Scientist: The target is FabZ, the 3-hydroxyacyl-[acyl-carrier-protein] dehydratase of fatty acid synthesis. Its site combines hydrophobic helix and strand surfaces with loops offering backbone hydrogen bonds.

Target sequence: MSESHAPVMDIQQIMKLLPHRYPFLLIDRVIDVDPKQRIVCLKNVTANEPHFTGHFPDYPLMPGVLIVEAIAQAGGCLLLNEIPDRENKLMVFTGIDGAKFRRPVTPGDQLRIEVTVLQWRSRAVKMHGVATVDGKVACEATVMCQLVPRPTAPAAAPTTPAAPTTVGESNPQQDATALPEAAV

The starting 65-residue minibinder: GKEEEIKKEQEKIMIEALEKLSEMEGEELSNKEILKIMKMFSLYYSGYTEKNLKEMKKYFKEVFG

Co-folded model of the target and the binder:
Amino acid sequence: MSESHAPVMDIQQIMKLLPHRYPFLLIDRVIDVDPKQRIVCLKNVTANEPHFTGHFPDYPLMPGVLIVEAIAQAGGCLLLNEIPDRENKLMVFTGIDGAKFRRPVTPGDQLRIEVTVLQWRSRAVKMHGVATVDGKVACEATVMCQLVPRPTAPAAAPTTPAAPTTVGESNPQQDATALPEAAV
Amino acid sequence: GKEEEIKKEQEKIMIEALEKLSEMEGEELSNKEILKIMKMFSLYYSGYTEKNLKEMKKYFKEVFG
Repeated sequence: MSESHAPVMDIQQIMKLLPHRYPFLLIDRVIDVDPKQRIVCLKNVTANEPHFTGHFPDYPLMPGVLIVEAIAQAGGCLLLNEIPDRENKLMVFTGIDGAKFRRPVTPGDQLRIEVTVLQWRSRAVKMHGVATVDGKVACEATVMCQLVPRPTAPAAAPTTPAAPTTVGESNPQQDATALPEAAV
Repeated sequence: GKEEEIKKEQEKIMIEALEKLSEMEGEELSNKEILKIMKMFSLYYSGYTEKNLKEMKKYFKEVFG
């Protein structure tokens, strides 16, 4: 029986949970969620990604650290989806155990990333991630993280317009303006 | 003003990190180095501040020289 690839969360929903954007947002879909216990995500690996510009032009490889980052983003979706106050929190990585790279990952592969909660404490979560291609393990790692309060007012509002707070320490989302390059 | 300049510098670090990672084989980094890179990525999305930029530069240098 093949697993359904229909999204439980599509990319727009993922973008509401994670702050990551191109080219560092790696998770394309969430296809299964067991709240506080388990999540399954997909990452499609394509030839036009910026981490394939480098050496070995005849044998492009996805860097292992980016596979671990994708595991962490999948875990981030699981964790942040449970937090109603998530825009006021930061996820801080405190450790990685047993990162292992079993098989190369190349353009054309689809990573199936399954993250399982090992421990969920009030402020700390330990999760184990397994990324597979065609049912074979490419990478596995245990990731530890904490949720901490943001030190400032939320910098990003949801897509629904809201009047910005005039708190001086806010980091509001504003359009980039031309800045002098001499300000160093 | 300074926020936009910091954002541009942070973006340069992230792009340069991608270039260096594309030049590596996947088993060249220790777990500690992987964690530093993941922290650097996290700082990029945490805000455009001088503190975050300095920490990103530190992690980049520790891993890539």

Colleague: Structures and binding changes alike are computed, not measured, reflecting a model's assessment of each variant's interface. Each mutant builds on the best design so far, the incumbent, and is compared with it.

Scientist: What does E23I/Y45F do?

Colleague: It is predicted to weaken binding greatly. Originally, binder Glu23 in helix 1 meets target His55, and Tyr45 in helix 2 meets target Pro19, His20 and Phe24. Both substitutions remove polar groups, but no reliable pose emerges to show which matters.

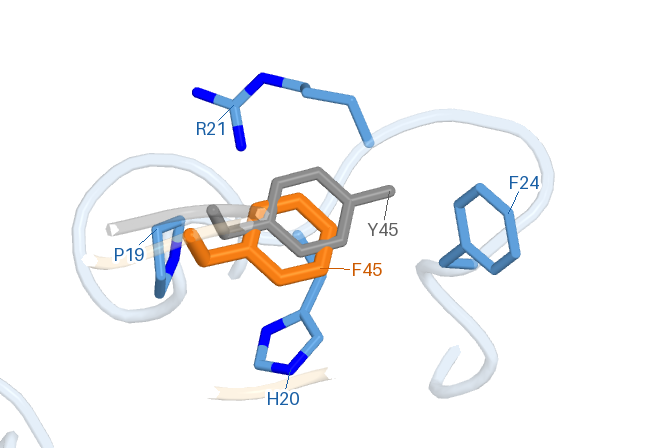
Y45F, with the old side chain gray, the new orange, and target Pro19, His20, Arg21 and Phe24 blue. Only one of the repeated predictions is pictured each time, with dashes for its possible hydrogen bonds; some don't hold up in repeat predictions, and the text doesn't count them.

Scientist: And G1S?

Colleague: Computed binding is essentially unchanged. Neither glycine nor serine at the binder's tip holds a target contact, and the incumbent stays.

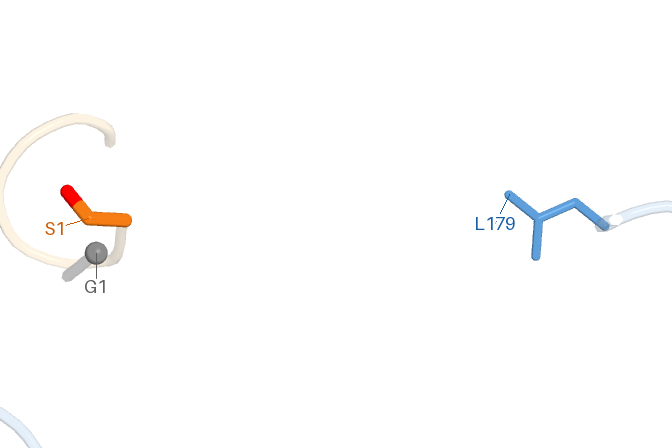
G1S with target Leu179.

Scientist: What about E5K/L18S?

Colleague: It ranks lower, with an uncertain pose. Binder Glu5 has no lasting contact, while Leu18 rests on target Pro23, Phe24 and Pro50. Small, polar serine probably covers that hydrophobic patch poorly.

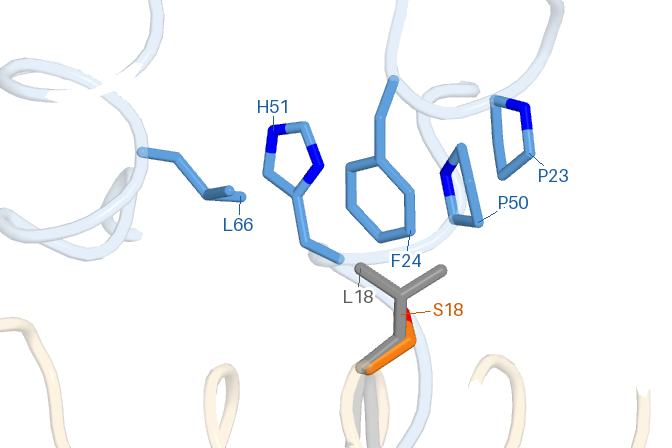
L18S with target Pro23, Phe24 and Pro50.

Scientist: How does S42L fare?

Colleague: Computed binding goes down. Binder Ser42, in helix 2, only grazes target Met91 and Phe93. Leucine may crowd that strand, though the mutant cannot be placed reliably.

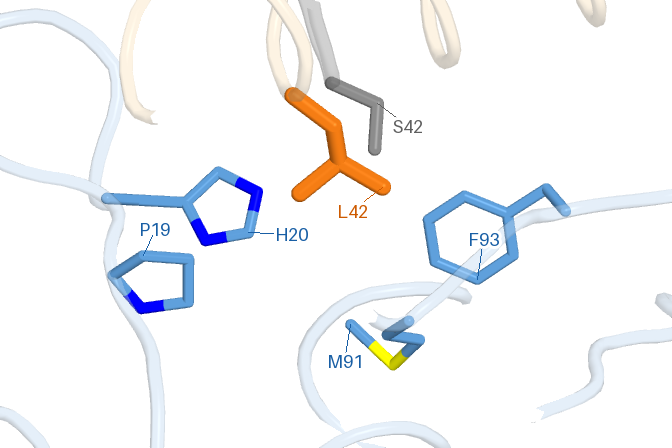
S42L with target Met91 and Phe93.

Scientist: And L21F/M38Y?

Colleague: It is predicted to bind far worse. Binder Leu21 lies against target Pro63, Val65 and Leu66, and Met38 against target Val68, Phe93 and Ile96. Rigid rings may not fit these spaces, but there is no dependable pose to check.

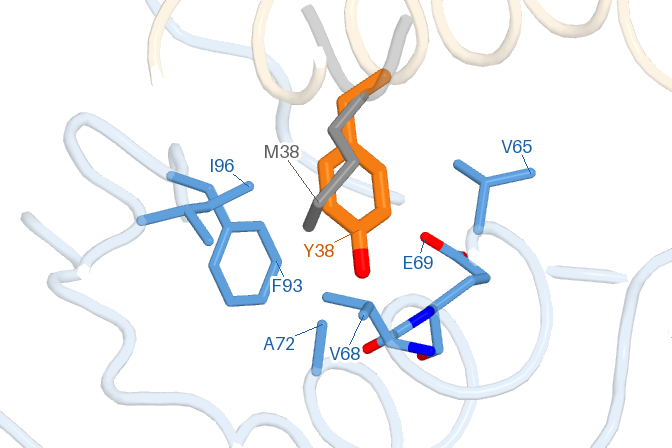
M38Y with target Val68, Phe93 and Ile96.

Scientist: What about E5K alone?

Colleague: It ranks about level, and neither side chain engages the target. That points to L18S as the cause of the earlier pair's decline.

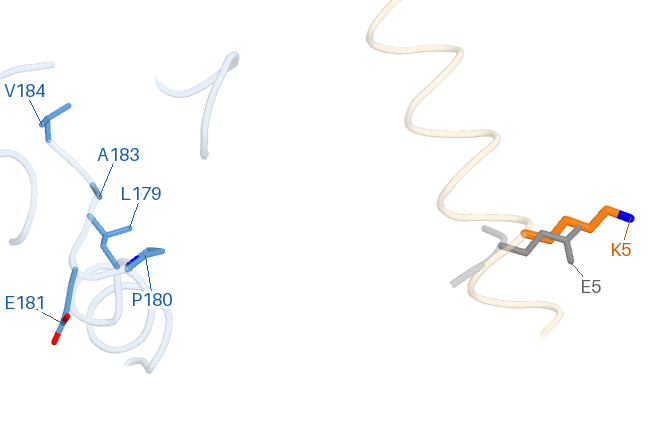
E5K with target Leu179, Pro180 and Glu181.

Scientist: What happens with G26Y/I37T?

Colleague: The pair is predicted to weaken binding. In the binder's loop, Gly26 has no stable contact, whereas Tyr26 reaches target Gly64, Ile67, Phe101 and Pro104 and hydrogen-bonds to the Arg103 backbone. Binder Thr37 keeps isoleucine's contact with target Val65. Its polarity, or the accompanying pose shift, may outweigh the new contacts.

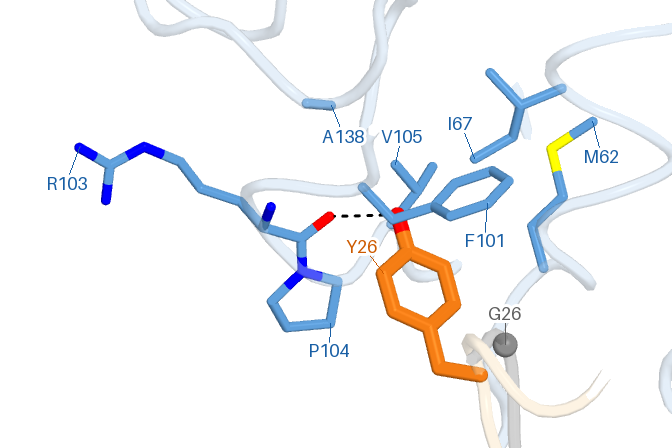
G26Y with target Ile67, Phe101, Arg103 and Pro104.

Scientist: And E25G/G26Q?

Colleague: Computed binding goes up, making this the incumbent. Binder Gly25 gives up glutamate's contact with target Phe56, and Glu23 leaves target His55. But Gln26 settles against target Leu61, Ile67 and Pro104, bonds backbone to backbone with Gly64, and hydrogen-bonds to the Arg103 and Val105 backbones. An amide suits exposed backbone, and glycine may help the loop turn, so either substitution could contribute.

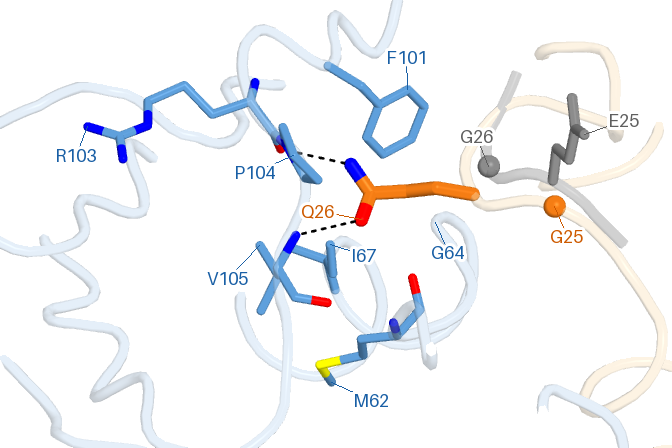
E25G/G26Q with target Gly64, Ile67, Arg103, Pro104 and Val105.

Scientist: How about L21G/I34N?

Colleague: It ranks far lower and has no trustworthy pose. Binder Leu21 covers target Pro63 and Val65, while Ile34 covers target Val65, Val68, Ile96 and Phe101. Removing one side chain and making the other polar probably strips away that hydrophobic cover.

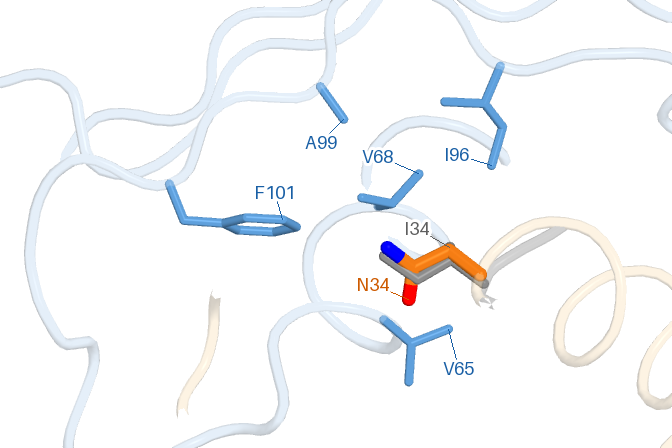
I34N with target Val65, Val68, Ile96 and Phe101.

Scientist: And M38V/S42G?

Colleague: Computed binding drops sharply. Binder Val38 retains target Phe93 and Ile96 but lacks methionine's reach to Val68. Gly42 loses the incumbent serine's contact with target Phe93 and hydrogen bond to the Met91 backbone, and may loosen the helix. Binder Gln26 also loses its bond to target Gly64.

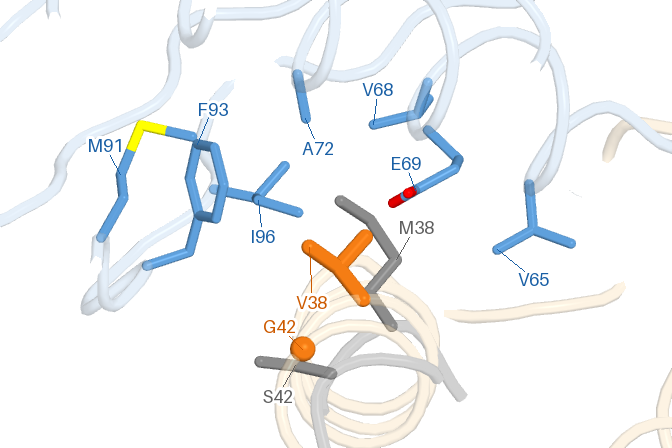
M38V/S42G with target Val68, Met91, Phe93 and Ile96.

Scientist: What does E3R/L35I do?

Colleague: It is predicted to bind better, and both substitutions carry forward. Binder position 3 has no persistent contact either way. Leu35 touches target Thr94, Gly95 and Ile96, but Ile35 touches only Ile96, so the contacts don't explain the gain.

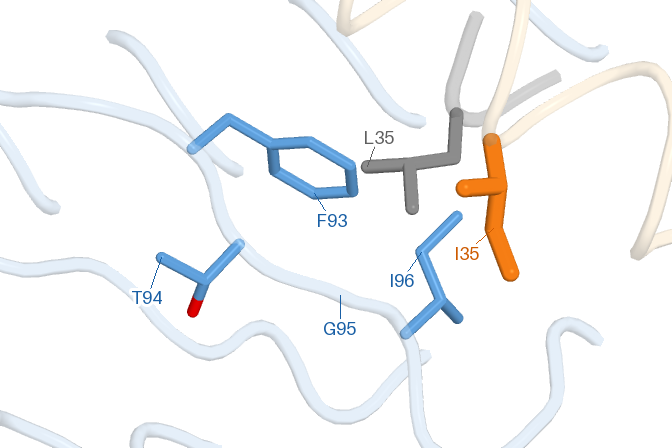
L35I with target Thr94, Gly95 and Ile96.

Scientist: And M14E?

Colleague: This mutant ranks far lower. Binder Glu14 meets target Phe24 as methionine does, but the pose moves. A charged carboxylate is probably a poor partner for that nonpolar ring.

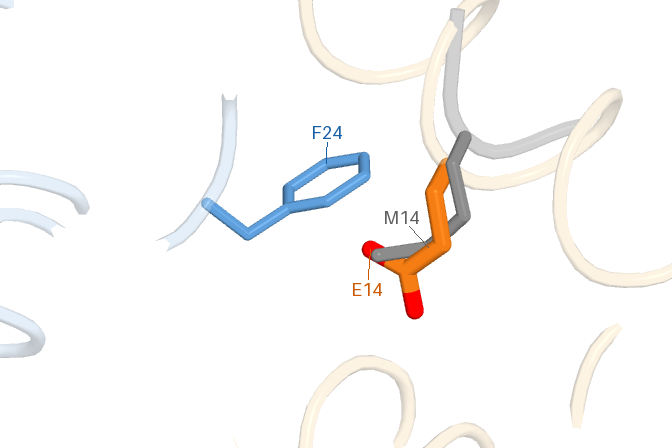
M14E with target Phe24.

Scientist: What about I37W?

Colleague: It is predicted to weaken binding greatly. Binder Trp37 keeps target Val65 and adds Leu66, while the pose shifts and binder Phe41 trades Leu66 for target His20. The bulky indole seems to displace its neighbour.

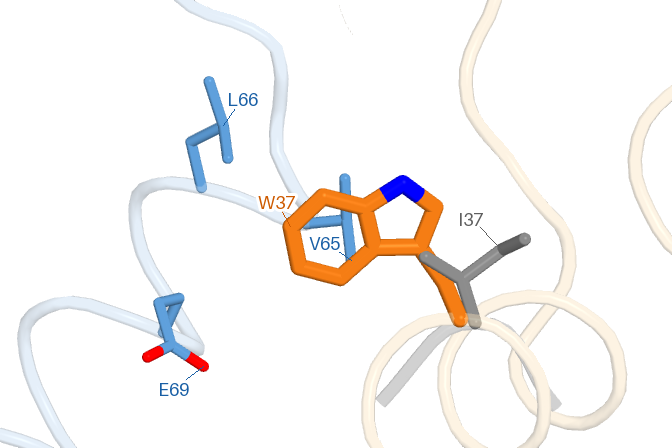
I37W with target Val65, Leu66 and Glu69.

Scientist: How does L18W/E27L compare?

Colleague: Computed binding falls steeply. Binder Trp18 loses target Pro23 and gains His51 and Leu66, while position 27 stays on target Phe101. The binder moves, breaking the bonds from its Ser22 and Gln26 to target Gly54 and Gly64, despite new ones to target His55. With the serine result, this suggests position 18 prefers a medium-sized hydrophobe.

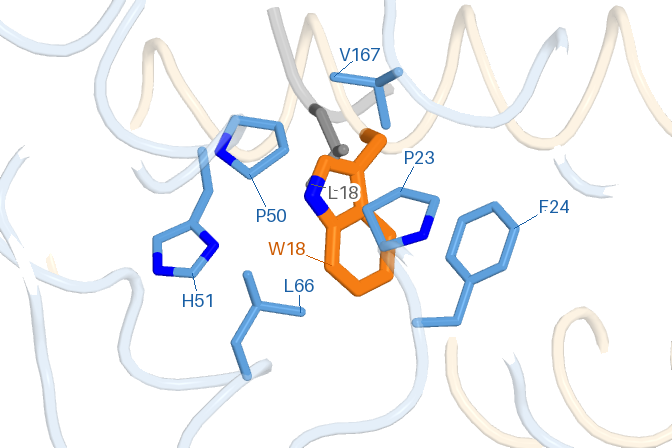
L18W with target Pro23, Phe24, Pro50, His51 and Leu66.

Scientist: And K8N/S22N?

Colleague: It is predicted to bind much worse. Binder position 8 has no steady partner before or after. Asn22 keeps target His51 and adds Phe52, but bonds to the backbone of Thr53 instead of Gly54. The longer side chain may force the pose change that comes with it.

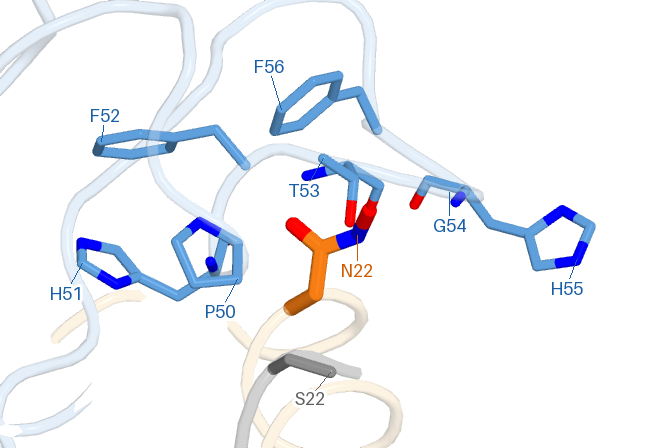
S22N with target His51, Phe52, Thr53 and Gly54.

Scientist: What about F41I?

Colleague: It is predicted to strengthen binding and becomes the incumbent. Binder Ile41 keeps target Glu69 and exchanges Leu66 for Phe24. As the pose adjusts, binder Ile35 gains target Phe93, and Tyr45 hydrogen-bonds to the target's Arg21 backbone. The smaller hydrophobe may let helix 2 seat better.

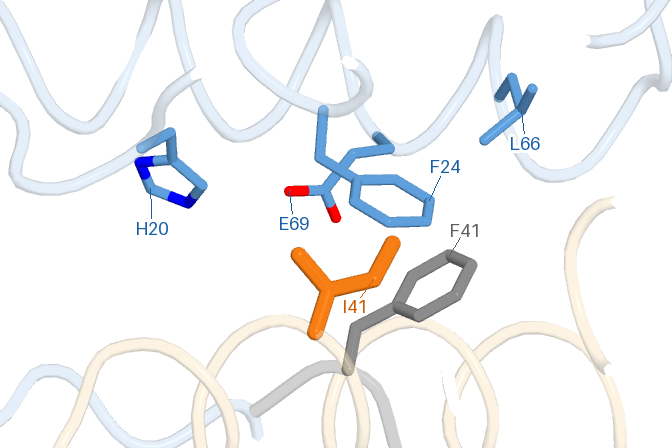
F41I with target Phe24, Leu66 and Glu69.

Scientist: And Q26Y/M38L?

Colleague: It ranks lower, in an altered pose. Binder Tyr26 keeps the bonds to target Gly64 and Arg103, but swaps Leu61, Ile67 and the Val105 bond for Phe101 and an Ala138 backbone bond. Binder Leu38 trades target Val68 for charged Glu69. Either exchange could be responsible.

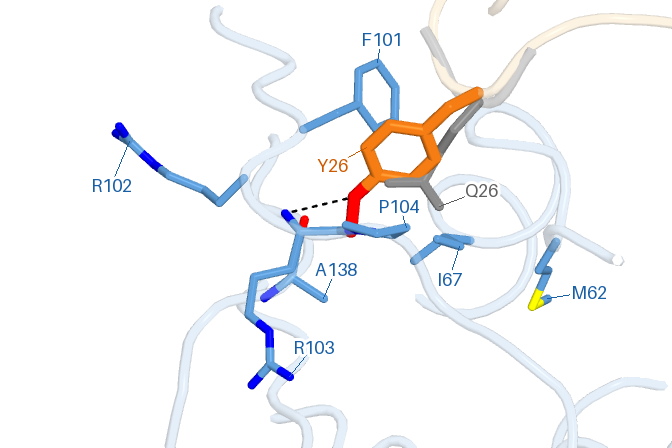
Q26Y with target Ile67, Phe101, Arg103 and Ala138.

Scientist: How does I37E/Y45I fare?

Colleague: Computed binding goes far down, with no convincing pose. Glu37 puts a charge where the binder covers target Val65. Ile45 removes the ring lying against target Pro19, His20, Arg21 and Phe24, and presumably the Arg21 bond too.

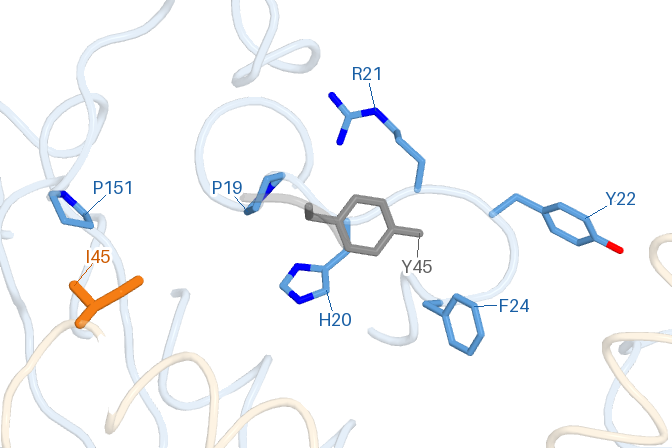
Y45I laid onto the incumbent's pose, with target Pro19, His20, Arg21 and Phe24.

Scientist: Which design is best overall?

Colleague: The one carrying E3R/E25G/G26Q/L35I/F41I. It is predicted to bind far better than the start, with a confidently modelled interface.

Its sequence: GKREEIKKEQEKIMIEALEKLSEMGQEELSNKEIIKIMKMISLYYSGYTEKNLKEMKKYFKEVFG

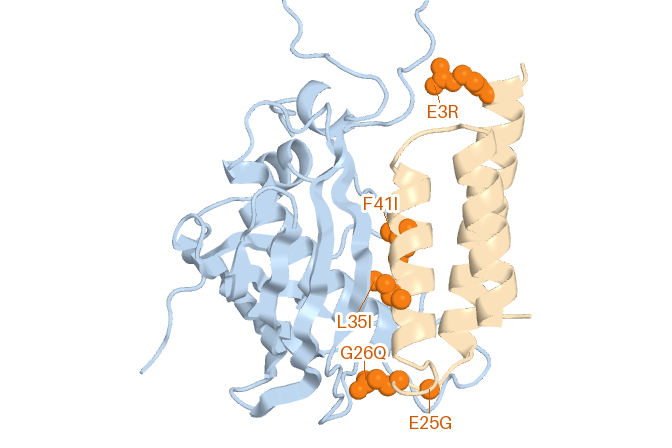
The final complex, with the target pale blue, the binder pale orange and the substituted side chains as orange spheres.

Scientist: So what does this target want from a binder?

Colleague: The predictions favor medium-sized hydrophobes on both helices. Binder Met14, Leu18 and Ile41 surround target Phe24; binder Leu21, Ile34 and Ile37 cover target Val65; and binder Ile35 and Met38 meet target Phe93 and Ile96. They also favor polar residues matched to the target's backbone: binder Ser22 to Gly54, Ser42 to Met91, Tyr45 to Arg21, and Gln26, beside Gly25, to Gly64, Arg103 and Val105.

They argue most directly against glutamate at binder position 14, tryptophan at 37 and leucine at 42. Paired substitutions also suggest avoiding large rings or small or polar residues in the aliphatic positions. Extra contacts alone do not assure better computed binding.